# Fitting a nanobody to an AtuA-like ferredoxin-fold protein

A leucine on a helix of the target sits among the aromatic side chains of a nanobody, and it makes a good landmark for this site. The target is a bacterial AtuA-like ferredoxin-fold domain-containing protein. All structures and verdicts on binding here are computed predictions, and none has been tested by experiment.

Target sequence: MRVMLHEVAHCRAGDKGDTSILSLFPFDDRHFADLEREVTTERVREHLAGQVRGEVVRYVLPKLCALQFRCRQALDGGVTTSLALDTHGKGMSSRLLAMEIELSG

Starting nanobody: QLQLVESGGGLVQPGGSLRLSCEASGFTDDGLYDGWYRQAPGKQRELVAYIFADGFTNYADSVKGRFTISRDNAKNTVYLQMNSLRPEDTAIYYCAKVVAEMPDIVKDYWGKGTPVTVSS

Computed backbone of the complex, before any changes:
Amino acid sequence: MRVMLHEVAHCRAGDKGDTSILSLFPFDDRHFADLEREVTTERVREHLAGQVRGEVVRYVLPKLCALQFRCRQALDGGVTTSLALDTHGKGMSSRLLAMEIELSG
Amino acid sequence: QLQLVESGGGLVQPGGSLRLSCEASGFTDDGLYDGWYRQAPGKQRELVAYIFADGFTNYADSVKGRFTISRDNAKNTVYLQMNSLRPEDTAIYYCAKVVAEMPDIVKDYWGKGTPVTVSS
Repeated sequence: MRVMLHEVAHCRAGDKGDTSILSLFPFDDRHFADLEREVTTERVREHLAGQVRGEVVRYVLPKLCALQFRCRQALDGGVTTSLALDTHGKGMSSRLLAMEIELSG
Repeated sequence: QLQLVESGGGLVQPGGSLRLSCEASGFTDDGLYDGWYRQAPGKQRELVAYIFADGFTNYADSVKGRFTISRDNAKNTVYLQMNSLRPEDTAIYYCAKVVAEMPDIVKDYWGKGTPVTVSS
């Protein structure tokens, strides 16, 4: 079943230096395996190509039921700065949540 | 040598307060997150609170509003301030640091635990 990511997860954005940190949490733990399978670094990099120029690294945090993405060389060093400069666009967390994924079962 | 040392546990009456500390040594970079876990006799270890490298915090429902996790980066120390303690908070409290070993690979480090007993 194909869904938009925002239907099954929420995403929190933060930063540290020039690195944006996106943390993705399923609303229901049953979907964590689907998120891990579907929300890959390749798809995140592709989906955020206009806002991230450097590496995207993913960390799987099973004890927190979360995926964390660290995106280097994000526009102006972070989500807060990006929102200030991109008044007509959406923040990185909102853009990520517009991704389509396949749920198993 | 990578090491986590908890302190601040003890015996306290219901309604009292304790502050746990977890001092980290030997770690070269900030972790992915630090956390406090607890394990009561005969029960599974459970997450109490965590703090991300960027400062985001979260708590188990059972402790929200009573416990506060914080970090002092200059001292490489994570704290758990526990207020309004109840007998059901009695447990061994463990701190954990989760670090990146490689892309997509994380590793957990654990302290030995500090016991907390809440009883009249």

Numbering runs sequentially along each chain, not by an antibody scheme. Our landmark is target L64, and binder Y33, L47, Y50 and F52 gather around it. Binder L32, A100 and V106 rest against target Y59, while acidic binder residues pair with target R12, K16, R58 and K63. Each mutant is built on the best design so far, the incumbent, and compared with it. All mutations are in the binder.

## 1. F56->Q

F56, in the CDR2 loop, lies against target R12. Should we expect F56->Q to be a downgrade from the starting design?

Result: Yes, a predicted downgrade, so F56 stays. The mutant has no reliable modelled pose, which leaves us without contacts to explain the loss.

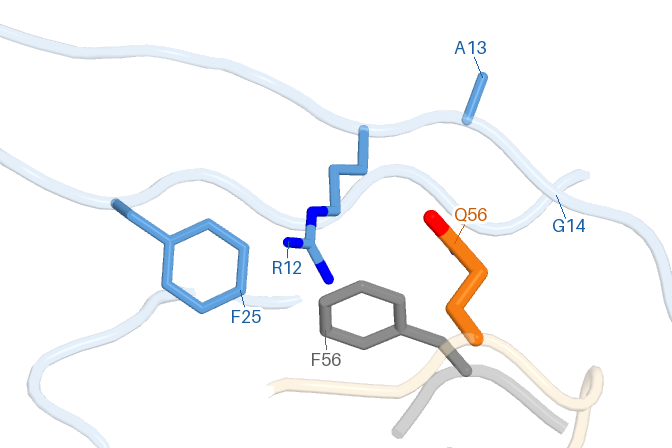
F56->Q, with the old side chain in gray, the new one in orange, and target R12, A13, G14 and F25 in blue. In every panel, a dashed line is a polar contact in that particular model; only those that persist from model to model count as bonds in the text.

## 2. A53->D/D104->Y

A53 in CDR2 only grazes target K16 and R70. D104 in CDR3 holds target R58 through a salt bridge and a hydrogen bond between backbones. If we make A53->D/D104->Y, do we lose predicted affinity?

Result: No, we gain it, and both mutations are carried forward. D53 forms salt bridges with target K16 and R70, while binder D30 loses its bridge to K16. Y104 merely brushes target V57, R58 and Y59. The new charge pairs are a plausible source of the gain, but we cannot separate the two mutations.

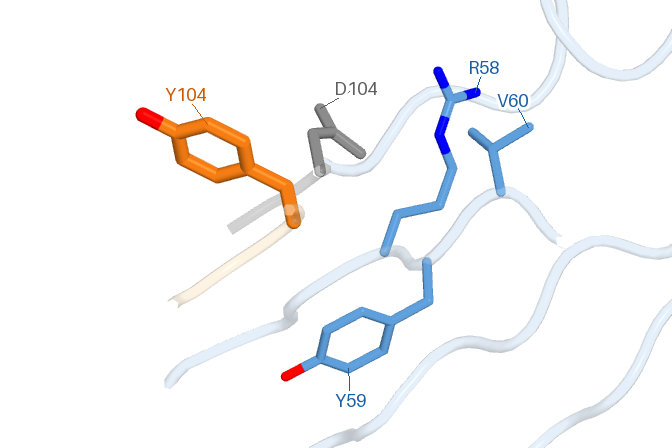
D104->Y beside target R58, Y59 and V60.

## 3. Y50->F/D108->Q

Y50 in CDR2 presses on target L64, and D108 in CDR3 forms a salt bridge with target K63. Is predicted binding diminished in Y50->F/D108->Q?

Result: Yes, greatly diminished, and the incumbent stands. No trustworthy pose emerges. The mutant lacks both a hydroxyl and a negative charge, and either loss, or the two together, could be responsible.

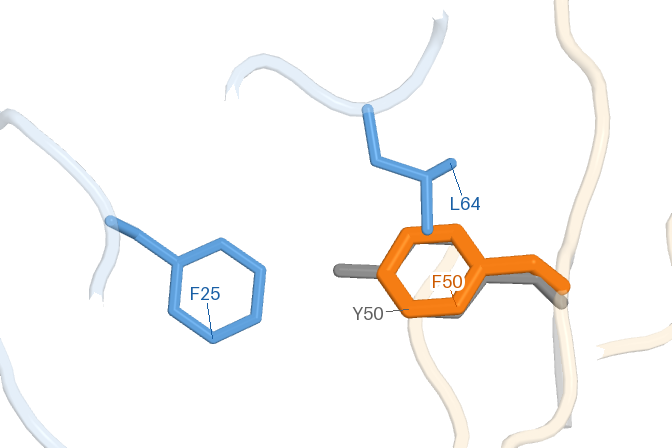
Y50->F near target F25 and L64.

## 4. D54->F

D54 in CDR2 makes a salt bridge with target R12. D54->F trades that charge for an aromatic ring. Should we count it as a downgrade?

Result: No, it is a large predicted upgrade and becomes the incumbent. F54 settles against target G14 and I21. Elsewhere, binder D30 regains target K16, and binder F52 regains target S23. Glycine leaves the strand's backbone exposed and isoleucine is nonpolar, so this patch probably suits a flat ring better than a carboxylate.

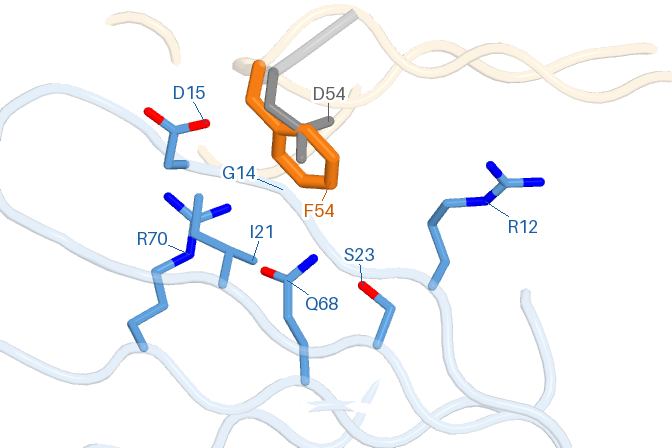
D54->F among target R12, G14, I21, S23 and R70.

## 5. D30->Y/Y104->N

In this incumbent, D30 in CDR1 pairs with target K16, and Y104 rests on target V57. Does D30->Y/Y104->N cost us affinity?

Result: No, predicted affinity is kept, but without a gain neither mutation is adopted. Y30 finds no lasting contact, while N104 hydrogen-bonds to the backbone of target R58. The D30 bridge may be dispensable, or the two changes may offset each other.

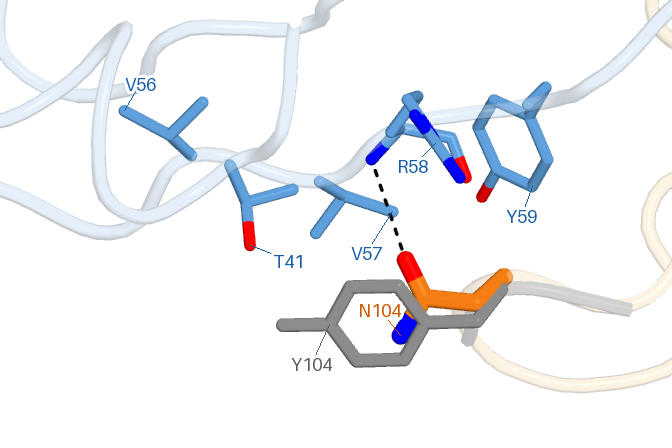
Y104->N beside target T41, V57, R58 and Y59.

## 6. F56->Y

F56->Y adds a hydroxyl to the ring lying against target R12. Is binding weakened?

Result: No, it is predicted to be about as strong, and we keep F56. Tyrosine lies against R12 too, which suggests that the hydroxyl is accommodated but adds little.

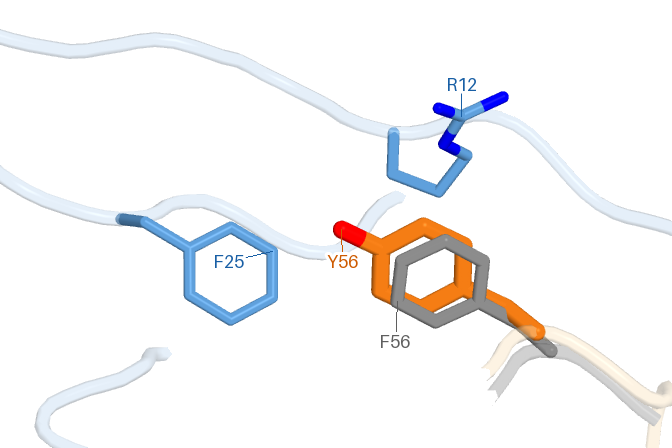
F56->Y with target R12 and F25.

## 7. D53->E

D53 bridges target K16 and R70. D53->E keeps the charge and lengthens the side chain by one carbon. Is that a downgrade from the incumbent?

Result: Yes, a computed downgrade, so D53 stays. E53 still forms both salt bridges and also leans on K16, so the contacts alone do not explain the loss. Perhaps the longer, more flexible chain pays more to hold the same partners.

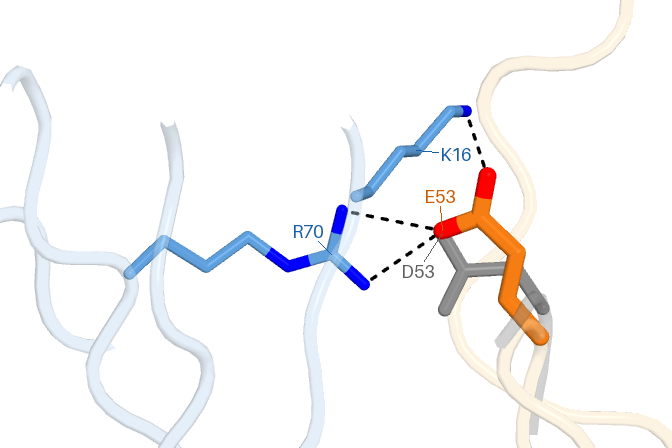
D53->E with target K16 and R70.

## 8. F56->N

F56->N replaces the ring on target R12 with a short amide. If we make it, does affinity fall?

Result: No, modelled affinity holds, and the incumbent is unchanged. N56 only skims target R12 and A13, and binder F52 loses its contact with target S23. A ring therefore seems optional here. Glutamine fares worse in the starting design, but that design lacks D53 and F54, so the difference could lie in the neighbours or in the side chain itself.

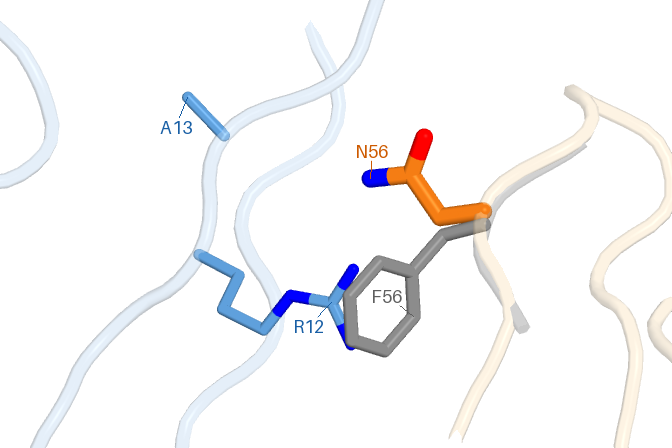
F56->N next to target R12 and A13.

## 9. F52->G

F52 in CDR2 touches target S23, F25 and L64, and F52->G removes its side chain altogether. Is binding to the target diminished?

Result: Yes, predicted binding is severely diminished, and F52 is retained. The mutant cannot be placed on the target with confidence. Glycine probably leaves a gap where the ring spans strand and helix, and it may also loosen the loop.

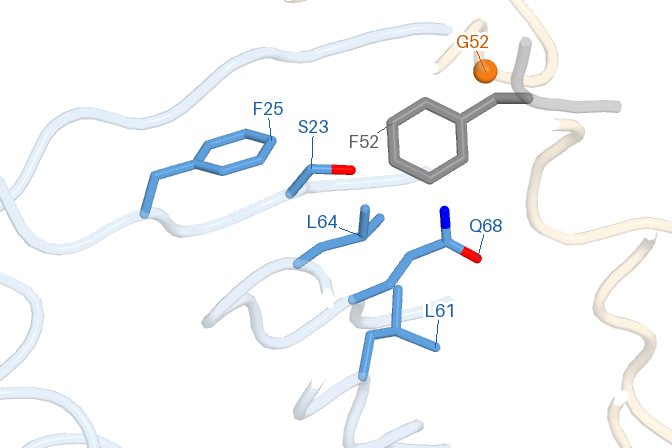
F52->G amid target S23, F25, L61, L64 and Q68.

## 10. Y104->I

Y104 rests on target V57, and Y104->I offers a branched aliphatic chain in its place. Should we call this a step down?

Result: No, the prediction is essentially a lateral move, and the mutation is not adopted. I104 rests on V57 as well, so this contact apparently does not require an aromatic ring.

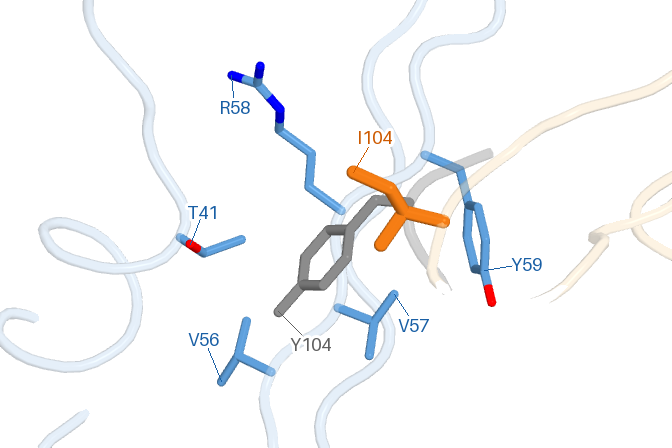
Y104->I near target T41, V57, R58 and Y59.

## 11. Y50->R

Y50 presses on target L64. If we introduce a positive charge with Y50->R, do we lose affinity?

Result: Yes, predicted affinity falls steeply, so Y50 stays. There is no dependable pose to inspect. We can infer that arginine is a poor partner for leucine, especially on a target face already rich in positive charge.

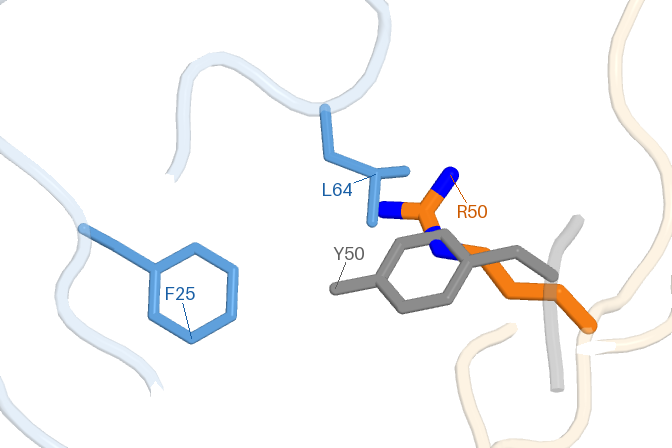
Y50->R beside target F25 and L64.

## 12. M102->E

M102 in CDR3 makes only glancing contact with target Y59. Is binding reduced in M102->E?

Result: No, computed binding is about the same, and the incumbent remains. E102 is just as loosely associated with Y59. This position probably lies too far out for its chemistry to matter much.

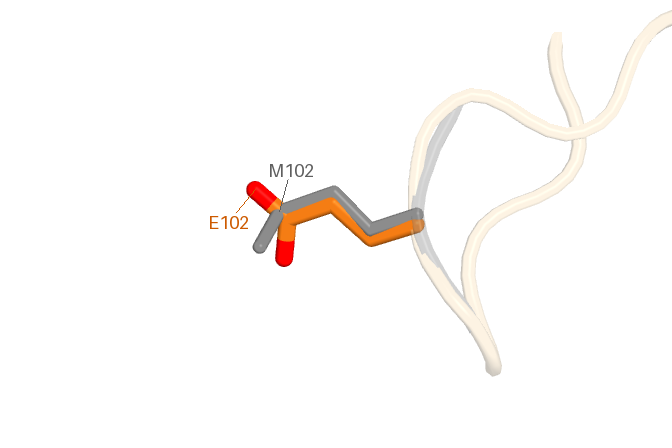
M102->E, with no target residue close enough to draw.

## 13. Y33->L

Y33 in CDR1 covers target L61 and L64. Y33->L puts a leucine against those leucines. Should it be considered a downgrade?

Result: Yes, it is a predicted downgrade, and we keep Y33. L33 reaches both partners, so no lost contact accounts for the result. The broader tyrosine ring may simply cover them more fully.

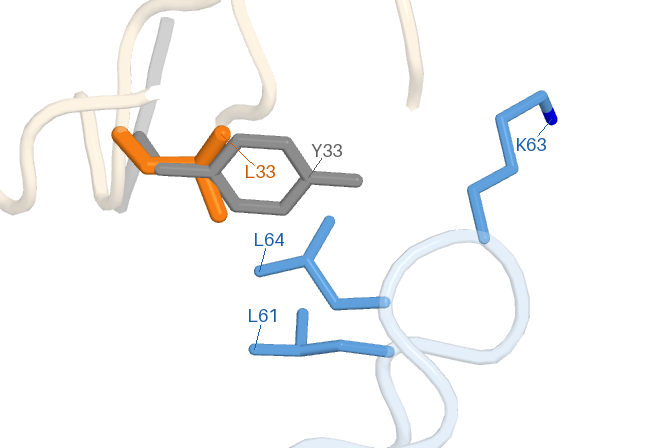
Y33->L with target L61, K63 and L64.

## 14. Y104->E

Y104->E swaps the ring on target V57 for a flexible acidic side chain. Do we give up affinity?

Result: No, we gain predicted affinity, and this mutant becomes the incumbent. E104 hydrogen-bonds to target T41. Its reach and its ability to accept a hydrogen bond may explain the gain, since aspartate, asparagine, tyrosine and isoleucine at this position all contact the strand around V57 and R58 instead.

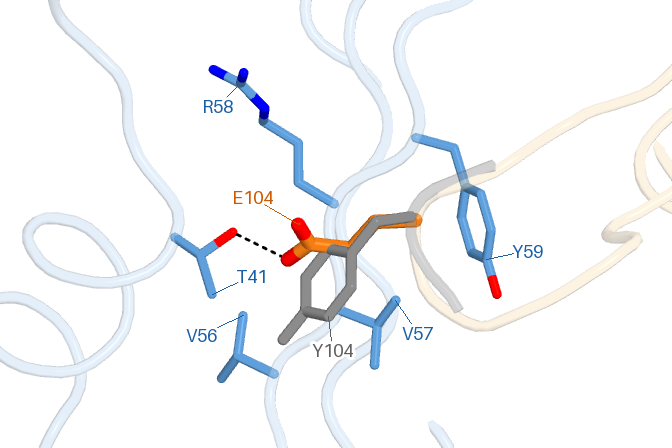
Y104->E alongside target T41, V57, R58 and Y59.

## 15. Y33->Q

Y33->Q places a polar amide where tyrosine covers target L61 and L64. Is binding diminished?

Result: Yes, modelled binding is sharply diminished, and Y33 stays. Q33 keeps only L64. Binder F52 shifts from target S23 and F25 toward L61, binder Y37 meets target K63, and binder D30 loses target K16. With the leucine mutant in mind, we can infer that both breadth and nonpolar surface matter here, and that losing both disturbs the wider interface.

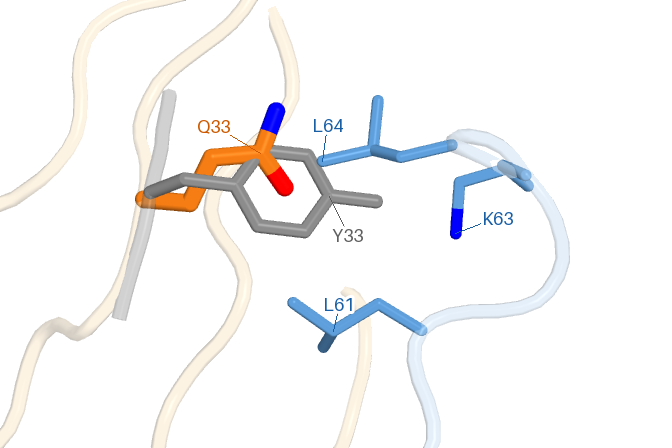
Y33->Q near target L61, K63 and L64.

## 16. F52->L

F52 spans target S23, F25 and L64. F52->L keeps the position hydrophobic but makes it smaller. Is this a downgrade?

Result: Yes, a predicted downgrade, so F52 remains. L52 makes only faint contact with target S23, L64 and Q68. Binder D29 replaces D30 as a partner of target K16, and binder F54 picks up target A13. Leucine costs less than glycine, as we would expect if filling this space is what counts.

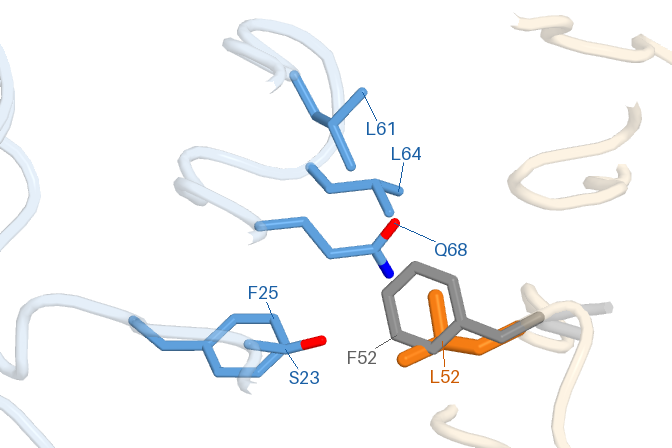
F52->L among target S23, F25, L61, L64 and Q68.

## What does this target want from a binder?

The best design of the series is mutant 14, which carries A53->D/D54->F/D104->E relative to the start. It is predicted to bind far better than the starting nanobody, and its interface is modelled with confidence.

Final sequence: QLQLVESGGGLVQPGGSLRLSCEASGFTDDGLYDGWYRQAPGKQRELVAYIFDFGFTNYADSVKGRFTISRDNAKNTVYLQMNSLRPEDTAIYYCAKVVAEMPEIVKDYWGKGTPVTVSS

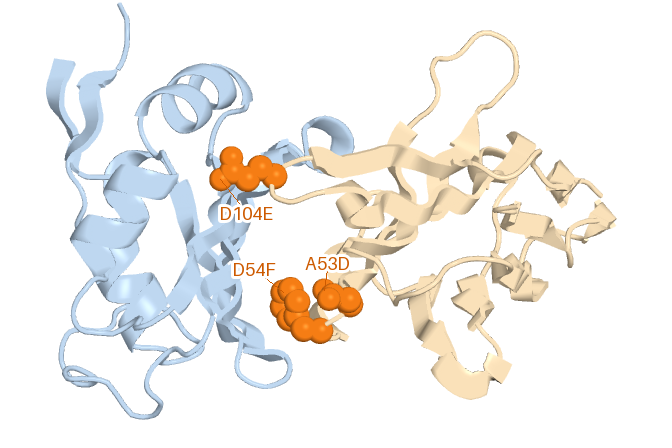
The whole final complex, with the target in pale blue, the binder in pale orange, and side chains that differ from the start as orange spheres.

The predictions favor broad aromatic side chains around target L64: tyrosine at binder position 33, which also covers target L61, tyrosine at 50, and phenylalanine at 52, which reaches target S23 and F25. They also strongly favor phenylalanine over aspartate at 54, against target G14 and I21, even at the price of a salt bridge.

Around this core, they favor acidic side chains of suitable length: aspartate at 53 for target K16 and R70, and glutamate at 104 for target T41. Binder D108 pairs with target K63 and is prudent to keep, although it is never changed alone. Binder L32, A100 and V106 on target Y59, L47 on target L64 and W110 on target K63 complete the modelled interface, but their importance is untested.

Binder positions 56 and 102, and possibly 30, appear to allow some freedom, though glutamine at 56 is unfavorable in the starting design. The changes to avoid, by these predictions, are smaller or more polar replacements for the rings at 33 and 52, arginine at 50, the pair Y50->F/D108->Q, and a longer acid at 53.